# Substitutions in a nanobody against a tyrosinase C-terminal domain-containing protein

Target, a tyrosinase C-terminal domain-containing protein from Laccaria (possibly one domain of it): MNFWDWTARIECEKYELGQSYTVIVFLGEVPEDPMDWLICPQFVGAHHAMVDSGRGPVLEEGFVHLSTAIAERSHLGSLEPKAVEPYLKKNLNWRVQKKDDSAAQLNSLEVCIFATRMIYPPDSHFPVPAEKRRFGSITHGRQGGCRSL

Starting binder, a nanobody: QVQLVESGGGLVQAGGSLKVSCAASGRIFRNYQYAWFRQAPGKEREFVSGIIFSVLKIYADSVKGRFTISRDNTKNTVSLQMDSLKPEDTAVYYCAAFRLPIGGGPPEPEGLYWGQGTQVTVSS

Computed backbone of the complex, before any changes:
Amino acid sequence: MNFWDWTARIECEKYELGQSYTVIVFLGEVPEDPMDWLICPQFVGAHHAMVDSGRGPVLEEGFVHLSTAIAERSHLGSLEPKAVEPYLKKNLNWRVQKKDDSAAQLNSLEVCIFATRMIYPPDSHFPVPAEKRRFGSITHGRQGGCRSL
Amino acid sequence: QVQLVESGGGLVQAGGSLKVSCAASGRIFRNYQYAWFRQAPGKEREFVSGIIFSVLKIYADSVKGRFTISRDNTKNTVSLQMDSLKPEDTAVYYCAAFRLPIGGGPPEPEGLYWGQGTQVTVSS
């Protein structure tokens, strides 16, 4: 028995905006008004970047879990890559929100999708990870998407 | 924290049916998974069934087709309907709640909770 566990990895240059910000992940159409982003039904999760007075090139990294939202909302019946990849290509969206709740753009942003195949081996009480795959094509070519296939 | 209480165990004849339930109290997060385990005398605890990511149902081969896991989010309960019971199903049945780390990995120890168990006895 196995299942796939899906995650968005968020990477950017920490200090690009010069202030704290939030990268918000959605499934489906994103509301036009940023004030709705954290409370809309399309909301999946967010990464909050705490930015101090530091400087220099520093990688900011965050993760947003996708599997439960996909399982509940997609009507796919499975979390297998061949079913989930087209669903995410169509429905996955993200935005950047500043402290004042306004929209921003991070030129350094990369949202890249990963999934881990989880297995229940016969002699195990809990699922264990087997393989982890990067799905660069899901976001490749979009602003803020994965730059590598 | 999460507190788990099992109920519904008892004595049943082979071929019969029984439903065990697990009531969860405390703060429940969407990222918690639920499973049933069982332990027969002199044996190691073994996986029976799980409900993952709210809706994905997983069964051990030995119970597949006979047992059905379900979750009621309104009542915060997870249930295991056990049909076509056999004497080898005799065990203490434990409910567990666990958290999987984001990005994949084994269950986090600090996010693992167990109930006290409920006895199921299947007579021939």

All structures and all effects on binding described here were computed with a structure prediction model, and none was measured. Residues are numbered sequentially along each chain as shown, not by an antibody numbering scheme.

## The site

The modelled site on the target was a mostly greasy, aromatic surface with a few polar and acidic spots. F3, D5, T7, F63, H65 and T116 came from its strands, S67, T68, A71 and E72 from a helix, and M1, L79, Y120, H125, F126 and P127 from loops.

The starting nanobody met this surface with CDR2, CDR3 and part of its framework. In CDR2, F53 had the widest reach, touching F3, D5, H65, S67, T68 and L79 of the target. Its neighbours I52 and I58 also lay against F3, L56 met L79, and S54 hydrogen-bonded to E72. In CDR1, R30 formed a salt bridge with E72. In CDR3, L100 reached F3, I102 reached F63 and H65, and F98, P107 and L112 gathered around F126. Framework residues F37, R45, F47 and W114 covered H125, Y120 and F126.

Each candidate below was compared with the parent sequence, meaning the best design up to that point.

## S54H

The CDR2 substitution S54H was predicted to strengthen binding, and H54 was carried forward. In the parent sequence, S54 touched the target's E72 and hydrogen-bonded to it. H54 kept both interactions and added contact with T68 on the same helix. The likely reason is size: histidine covers more of the helix than serine while still offering a polar group to the acidic E72.

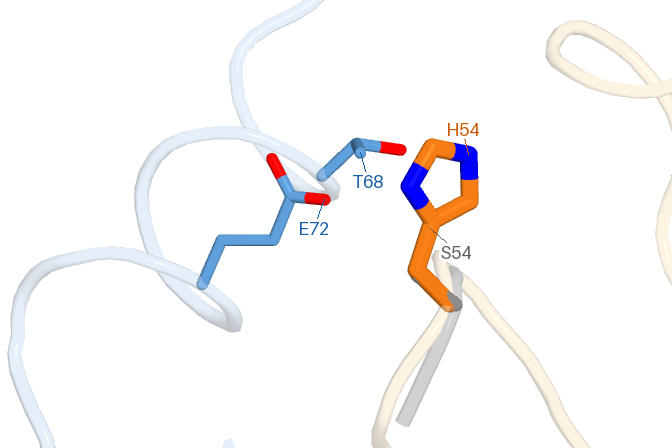
S54H in close-up, with the old side chain in gray, the new one in orange and target residues T68 and E72 in blue. Dashes in these pictures mark polar contacts in a single prediction; only those that persist from model to model count as bonds in the text.

## L56Y

L56Y, two positions further along CDR2, scored below the parent sequence in the prediction, so L56 stayed. The leucine had rested against F3 and L79 of the target. Y56 kept L79, lost F3, and picked up A71, G77 and S78, with a hydrogen bond from its side chain to the backbone of S78. Elsewhere, the binder's A96 lost its contact with F126. The longer contact list did not bring a better prediction; perhaps the larger, more polar side chain gave up too much of the greasy contact with F3.

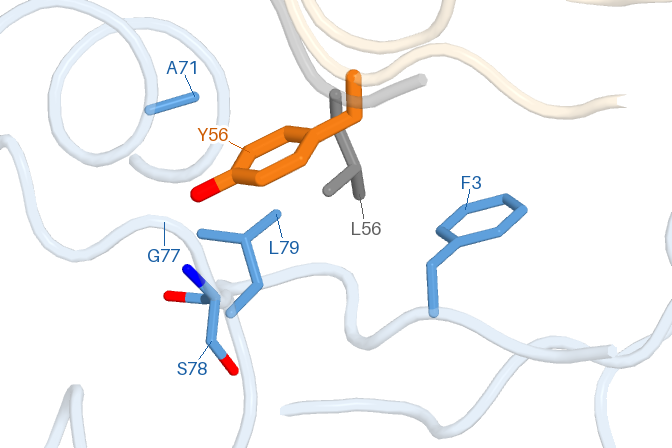
L56Y in close-up, with target residues F3, A71, G77, S78 and L79.

## I52F

The next candidate carried I52F, also in CDR2, and was predicted to be harmless: it scored about level with the parent sequence, which was kept. I52 had touched the target's F3. F52 held that contact and added Y120, while the binder's F37 shifted from F126 to Y120 and A96 again lost F126. One greasy side chain had replaced another, and the gains and losses may simply have cancelled.

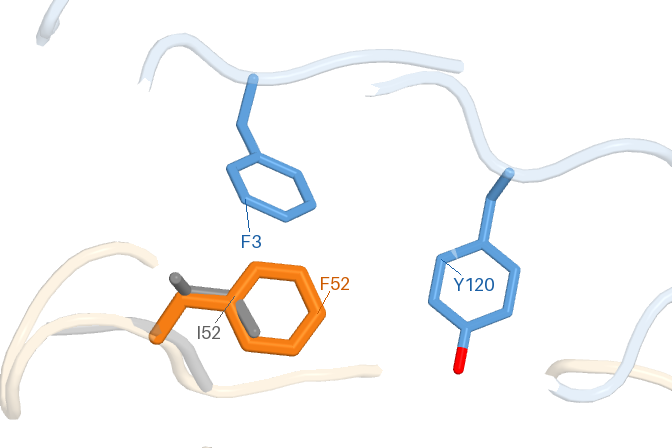
I52F in close-up, with target residues F3 and Y120.

## I58L

I58L, at the far end of CDR2, came out ahead of the parent sequence in the prediction, and L58 joined H54 in the new parent. I58 had lain against the target's M1 and F3. L58 kept F3 and exchanged M1 for Y120, while F37 of the binder lost F126. Isoleucine and leucine are equally greasy and nearly the same size, so the gain probably came from shape, with leucine's differently branched chain settling better among these residues. The contacts alone do not settle the point.

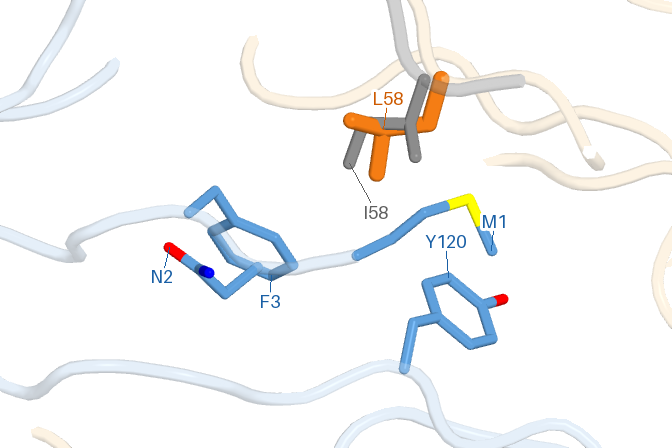
I58L in close-up, with target residues M1, N2, F3 and Y120.

## L56Y beside H54 and L58

L56Y was modelled again, this time in the updated parent sequence, and was expected to hurt binding there too. L56 was retained. In this background the leucine touched only F3 of the target, whereas Y56 touched both F3 and L79. No contact was lost, so the list does not explain the result. It does show that losing F3 cannot be the whole story at this position; tyrosine's extra bulk or its polar hydroxyl may be a poor match for the spot.

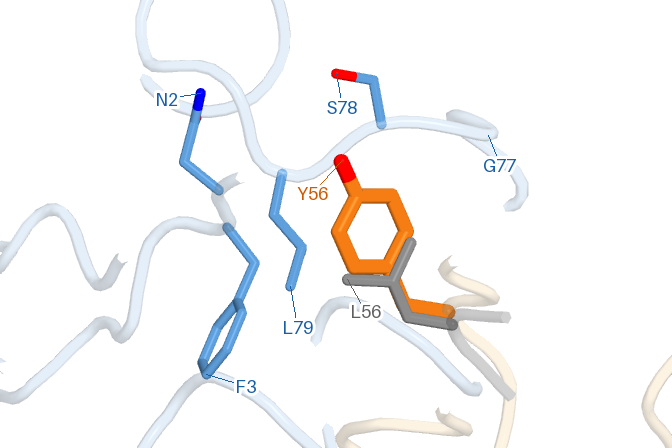
L56Y in close-up on the later parent, with target residues N2, F3, G77, S78 and L79.

## F53D

F53D, in the middle of CDR2, was predicted to be severely harmful, and F53 was kept. The phenylalanine had reached F3, D5, H65, S67, T68 and L79 of the target. With D53, the model no longer settled on a reliable placement, so no new contacts can be described. The probable cause is the exchange of a large greasy ring for a small negative charge, in a pocket that already contains the acidic D5.

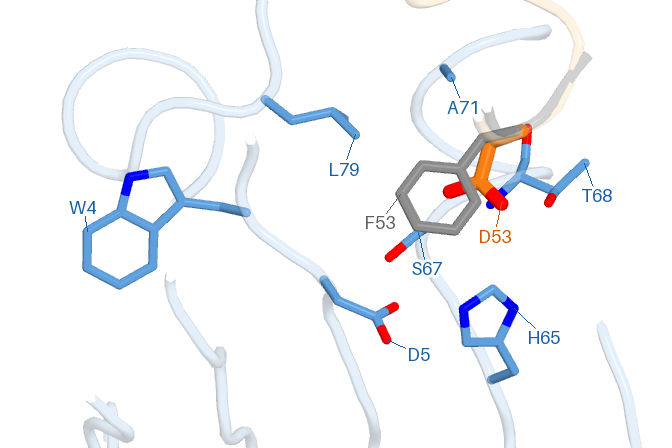
F53D in close-up, the variant laid onto the earlier design's pose, with target residues W4, D5, H65, S67, T68, A71 and L79.

## F53L

At the same CDR2 position, F53L was also predicted to weaken binding by a large margin, leaving the parent sequence unchanged. L53 replaced the phenylalanine that spanned F3, D5, H65, S67, T68 and L79, and once more the model gave no dependable arrangement of the complex. Leucine is greasy and uncharged, so greasiness alone was apparently not enough; the flat, wider aromatic ring seems to matter.

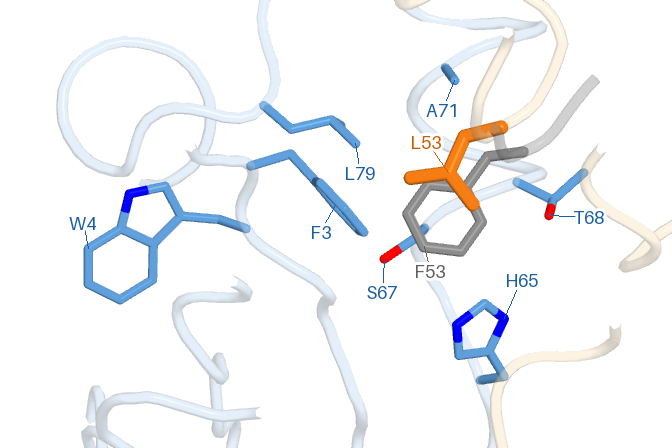
F53L in close-up, with target residues F3, W4, H65, S67, T68, A71 and L79.

## L58K

L58K, at the end of CDR2, scored far below the parent sequence in the prediction, and L58 stayed. The leucine had touched the target's F3 and Y120. K58 kept Y120 and gained M1 but lost F3. Around it, R45 lost H125 and F47 lost both M1 and Y120, although R30 regained its salt bridge with E72 and F37 regained F126. A likely reason is that a positively charged lysine is costly to bury among greasy and aromatic residues.

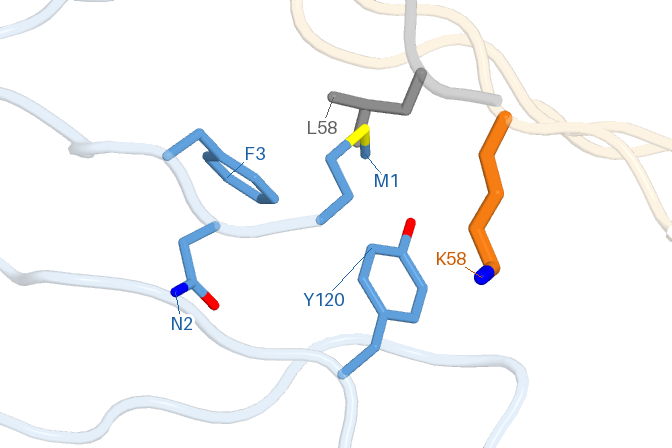
L58K in close-up, with target residues M1, N2, F3 and Y120.

## L100T

In CDR3, L100T was predicted to be strongly harmful, so L100 remained. The leucine had rested against the target's F3. T100 gave up that contact for a hydrogen bond to D5. L56 also moved from F3 to L79, A96 and F98 lost F126, and P107 gained it. The new polar bond evidently did not make up for the change; the smaller, more polar threonine probably filled the greasy space beside F3 poorly.

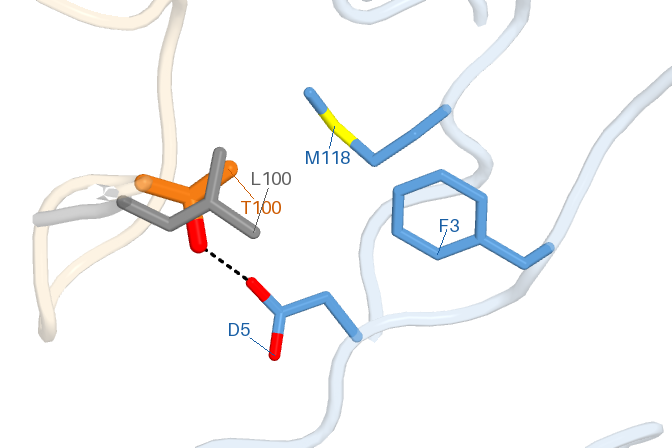
L100T in close-up, with target residues F3, D5 and M118.

## I52W

I52W, in CDR2, was expected to hurt binding badly, and I52 was kept. W52 held the isoleucine's contact with the target's F3 and added Y120, just as F52 had done earlier. This time, however, L56 and L58 both lost F3, with L56 turning to L79. Since phenylalanine was tolerated here, tryptophan's greater size is the likely problem, crowding its neighbours away from F3.

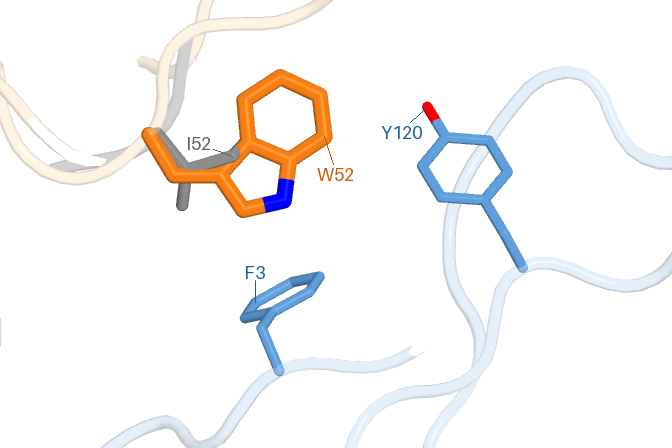
I52W in close-up, with target residues F3 and Y120.

## F53Y

F53Y, back at the centre of CDR2, came out behind the parent sequence in the prediction, though by less than the aspartate and leucine versions. F53 was retained. Y53 preserved every contact of the phenylalanine, with F3, D5, H65, S67, T68 and L79, and added a hydrogen bond to D5. In CDR3, the backbone hydrogen bond to T7 passed from I102 to G103, which also bonded to T116, while I102 lost F63 and V64. Tyrosine keeps the ring, so its added hydroxyl is the probable cost, perhaps because it fits tightly in a mostly filled space.

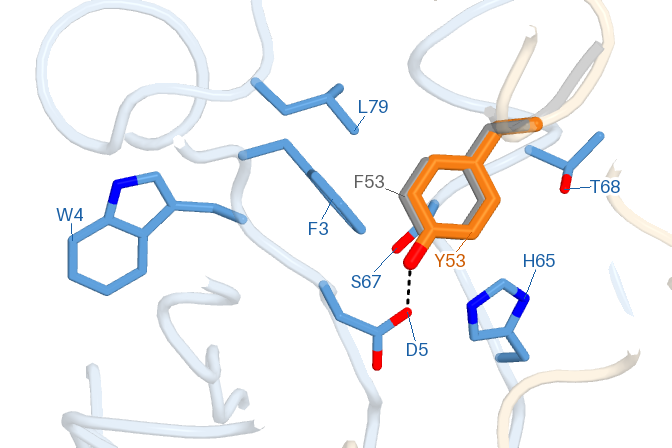
F53Y in close-up, with target residues F3, W4, D5, H65, S67, T68 and L79.

## L112R

L112R, late in CDR3, was predicted to be helpful, and R112 entered the parent sequence alongside H54 and L58. Both the leucine and the arginine lay against the target's F126. Elsewhere, L56 lost F3 and A96 lost F126, so the contact list offers no clear source for the gain. One possibility is that arginine's positive charge pairs favourably with the aromatic ring of F126.

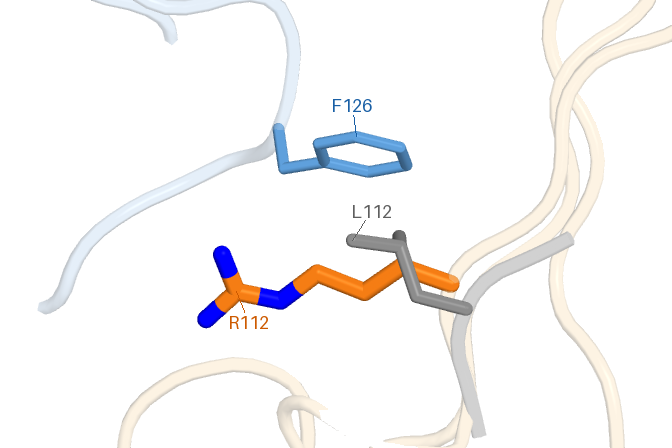
L112R in close-up, with target residue F126.

## R112Y

At the same CDR3 position, R112Y was predicted to weaken binding, and R112 stayed. Y112 kept contact with the target's F126, added H125, and hydrogen-bonded through its side chain to the backbone of H125. Meanwhile, F98 and W114 of the binder both lost F126. The tyrosine's own gains may have been outweighed by the neighbours it displaced from that ring.

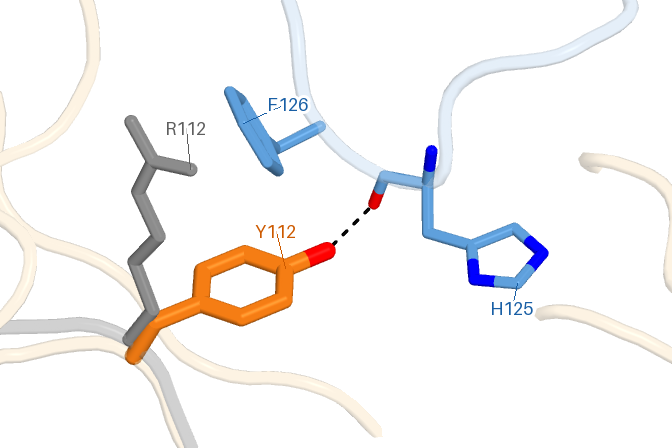
R112Y in close-up, with target residues H125 and F126.

## L100F

L100F, in CDR3, scored below the parent sequence in the prediction, so L100 was kept. F100 held the leucine's contact with F3 of the target and added M118 and P127. L56 regained F3, L58 and F98 each gained Y120, and I102 lost its backbone hydrogen bond to T7. Despite the broader contact, the larger ring may have disturbed the neighbouring stretch of CDR3.

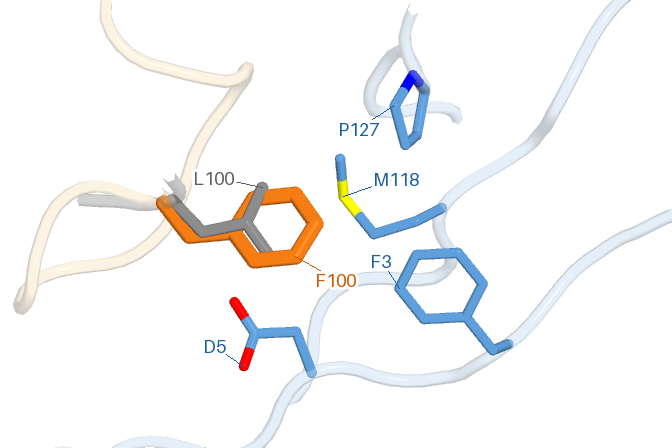
L100F in close-up, with target residues F3, D5, M118 and P127.

## I102T

I102T, two residues further along CDR3, was predicted to be neutral, and the parent sequence stood. I102 had touched F63, V64 and H65 of the target, and its backbone had hydrogen-bonded to T7. T102 kept all three side-chain contacts, but the backbone bond no longer appeared. The two side chains have similar branched shapes, which may be why the exchange cost so little.

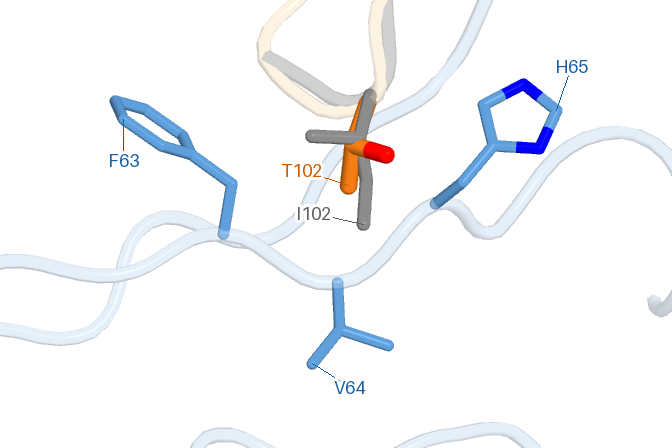
I102T in close-up, with target residues F63, V64 and H65.

## F53V

F53V, in CDR2, was predicted to be greatly harmful, and F53 remained. The valine kept S67 and T68 of the target and gained A71, but lost F3, D5, H65 and L79. R30 regained its salt bridge with E72, while V55 lost its contact there. Valine is greasy but much smaller than phenylalanine, and probably too short to fill the same space.

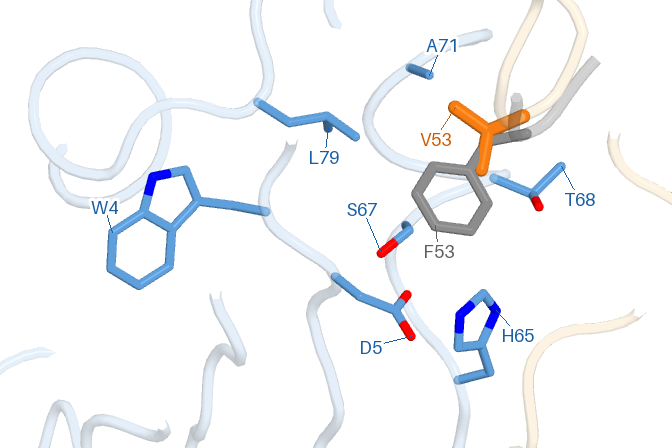
F53V in close-up, with target residues W4, D5, H65, S67, T68, A71 and L79.

## N31D

N31D, in CDR1, was predicted to make no real difference, and N31 was kept. Neither the asparagine nor the aspartate had a steady contact with the target. The added negative charge apparently sat too far from the interface to matter.

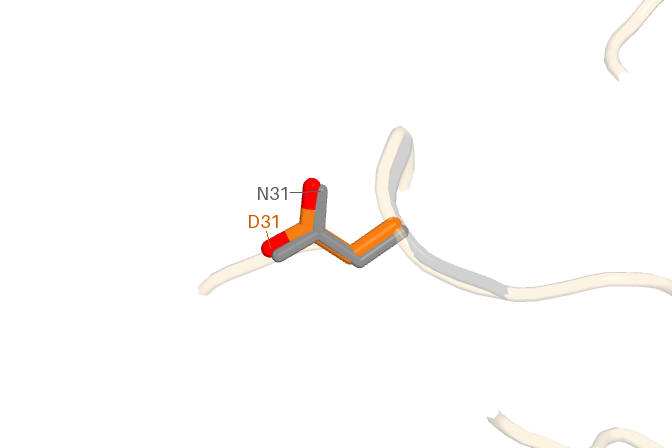
N31D in close-up, with no target residue near enough to be drawn.

## The best design

The best design overall was the parent sequence carrying S54H + I58L + L112R. It was predicted to bind far better than the starting nanobody, in a confidently modelled complex.

Final binder: QVQLVESGGGLVQAGGSLKVSCAASGRIFRNYQYAWFRQAPGKEREFVSGIIFHVLKLYADSVKGRFTISRDNTKNTVSLQMDSLKPEDTAVYYCAAFRLPIGGGPPEPEGRYWGQGTQVTVSS

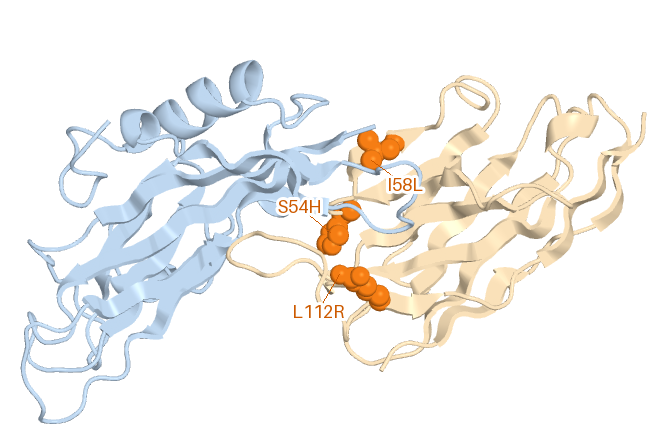
The whole final complex, with the target in pale blue, the binder in pale orange and the side chains that differ from the start as orange spheres.

## What this target wants from a binder

The predictions favor a greasy CDR2 centred on F53. This position wants a phenylalanine: aspartate, leucine and valine were all predicted to be far worse, and tyrosine, which kept the ring and every contact, still fell behind. The advice is to keep the plain aromatic ring facing F3, H65, T68 and L79.

Around it, the predictions favor greasy side chains of moderate size. Position 52 accepted isoleucine or phenylalanine but not tryptophan. Position 56 favored leucine over tyrosine in two backgrounds. Position 58 favored leucine, with isoleucine behind it and lysine far behind. Its partners shifted among M1, F3 and Y120 from model to model, so the preference is clearer than its cause. Position 54 is the polar exception, where histidine, facing T68 and E72, was favored over serine.

In CDR3, position 100 favored leucine; threonine was much worse and phenylalanine moderately so. Position 102 took isoleucine or threonine equally well against F63, V64 and H65. Position 112, beside F126, favored arginine over both leucine and tyrosine, for reasons the contacts leave open. F37, R45, F47, F98, P107 and W114 also line the modelled interface, but they were never varied, so their importance is only suggested by their contacts.

What to avoid, by these predictions, is charge at positions 53 and 58, oversized rings at 52 and 100, and judging a substitution by its contact count. Several candidates gained contacts or hydrogen bonds and were still predicted to bind less well, often while neighbouring residues lost their hold on F3 or F126.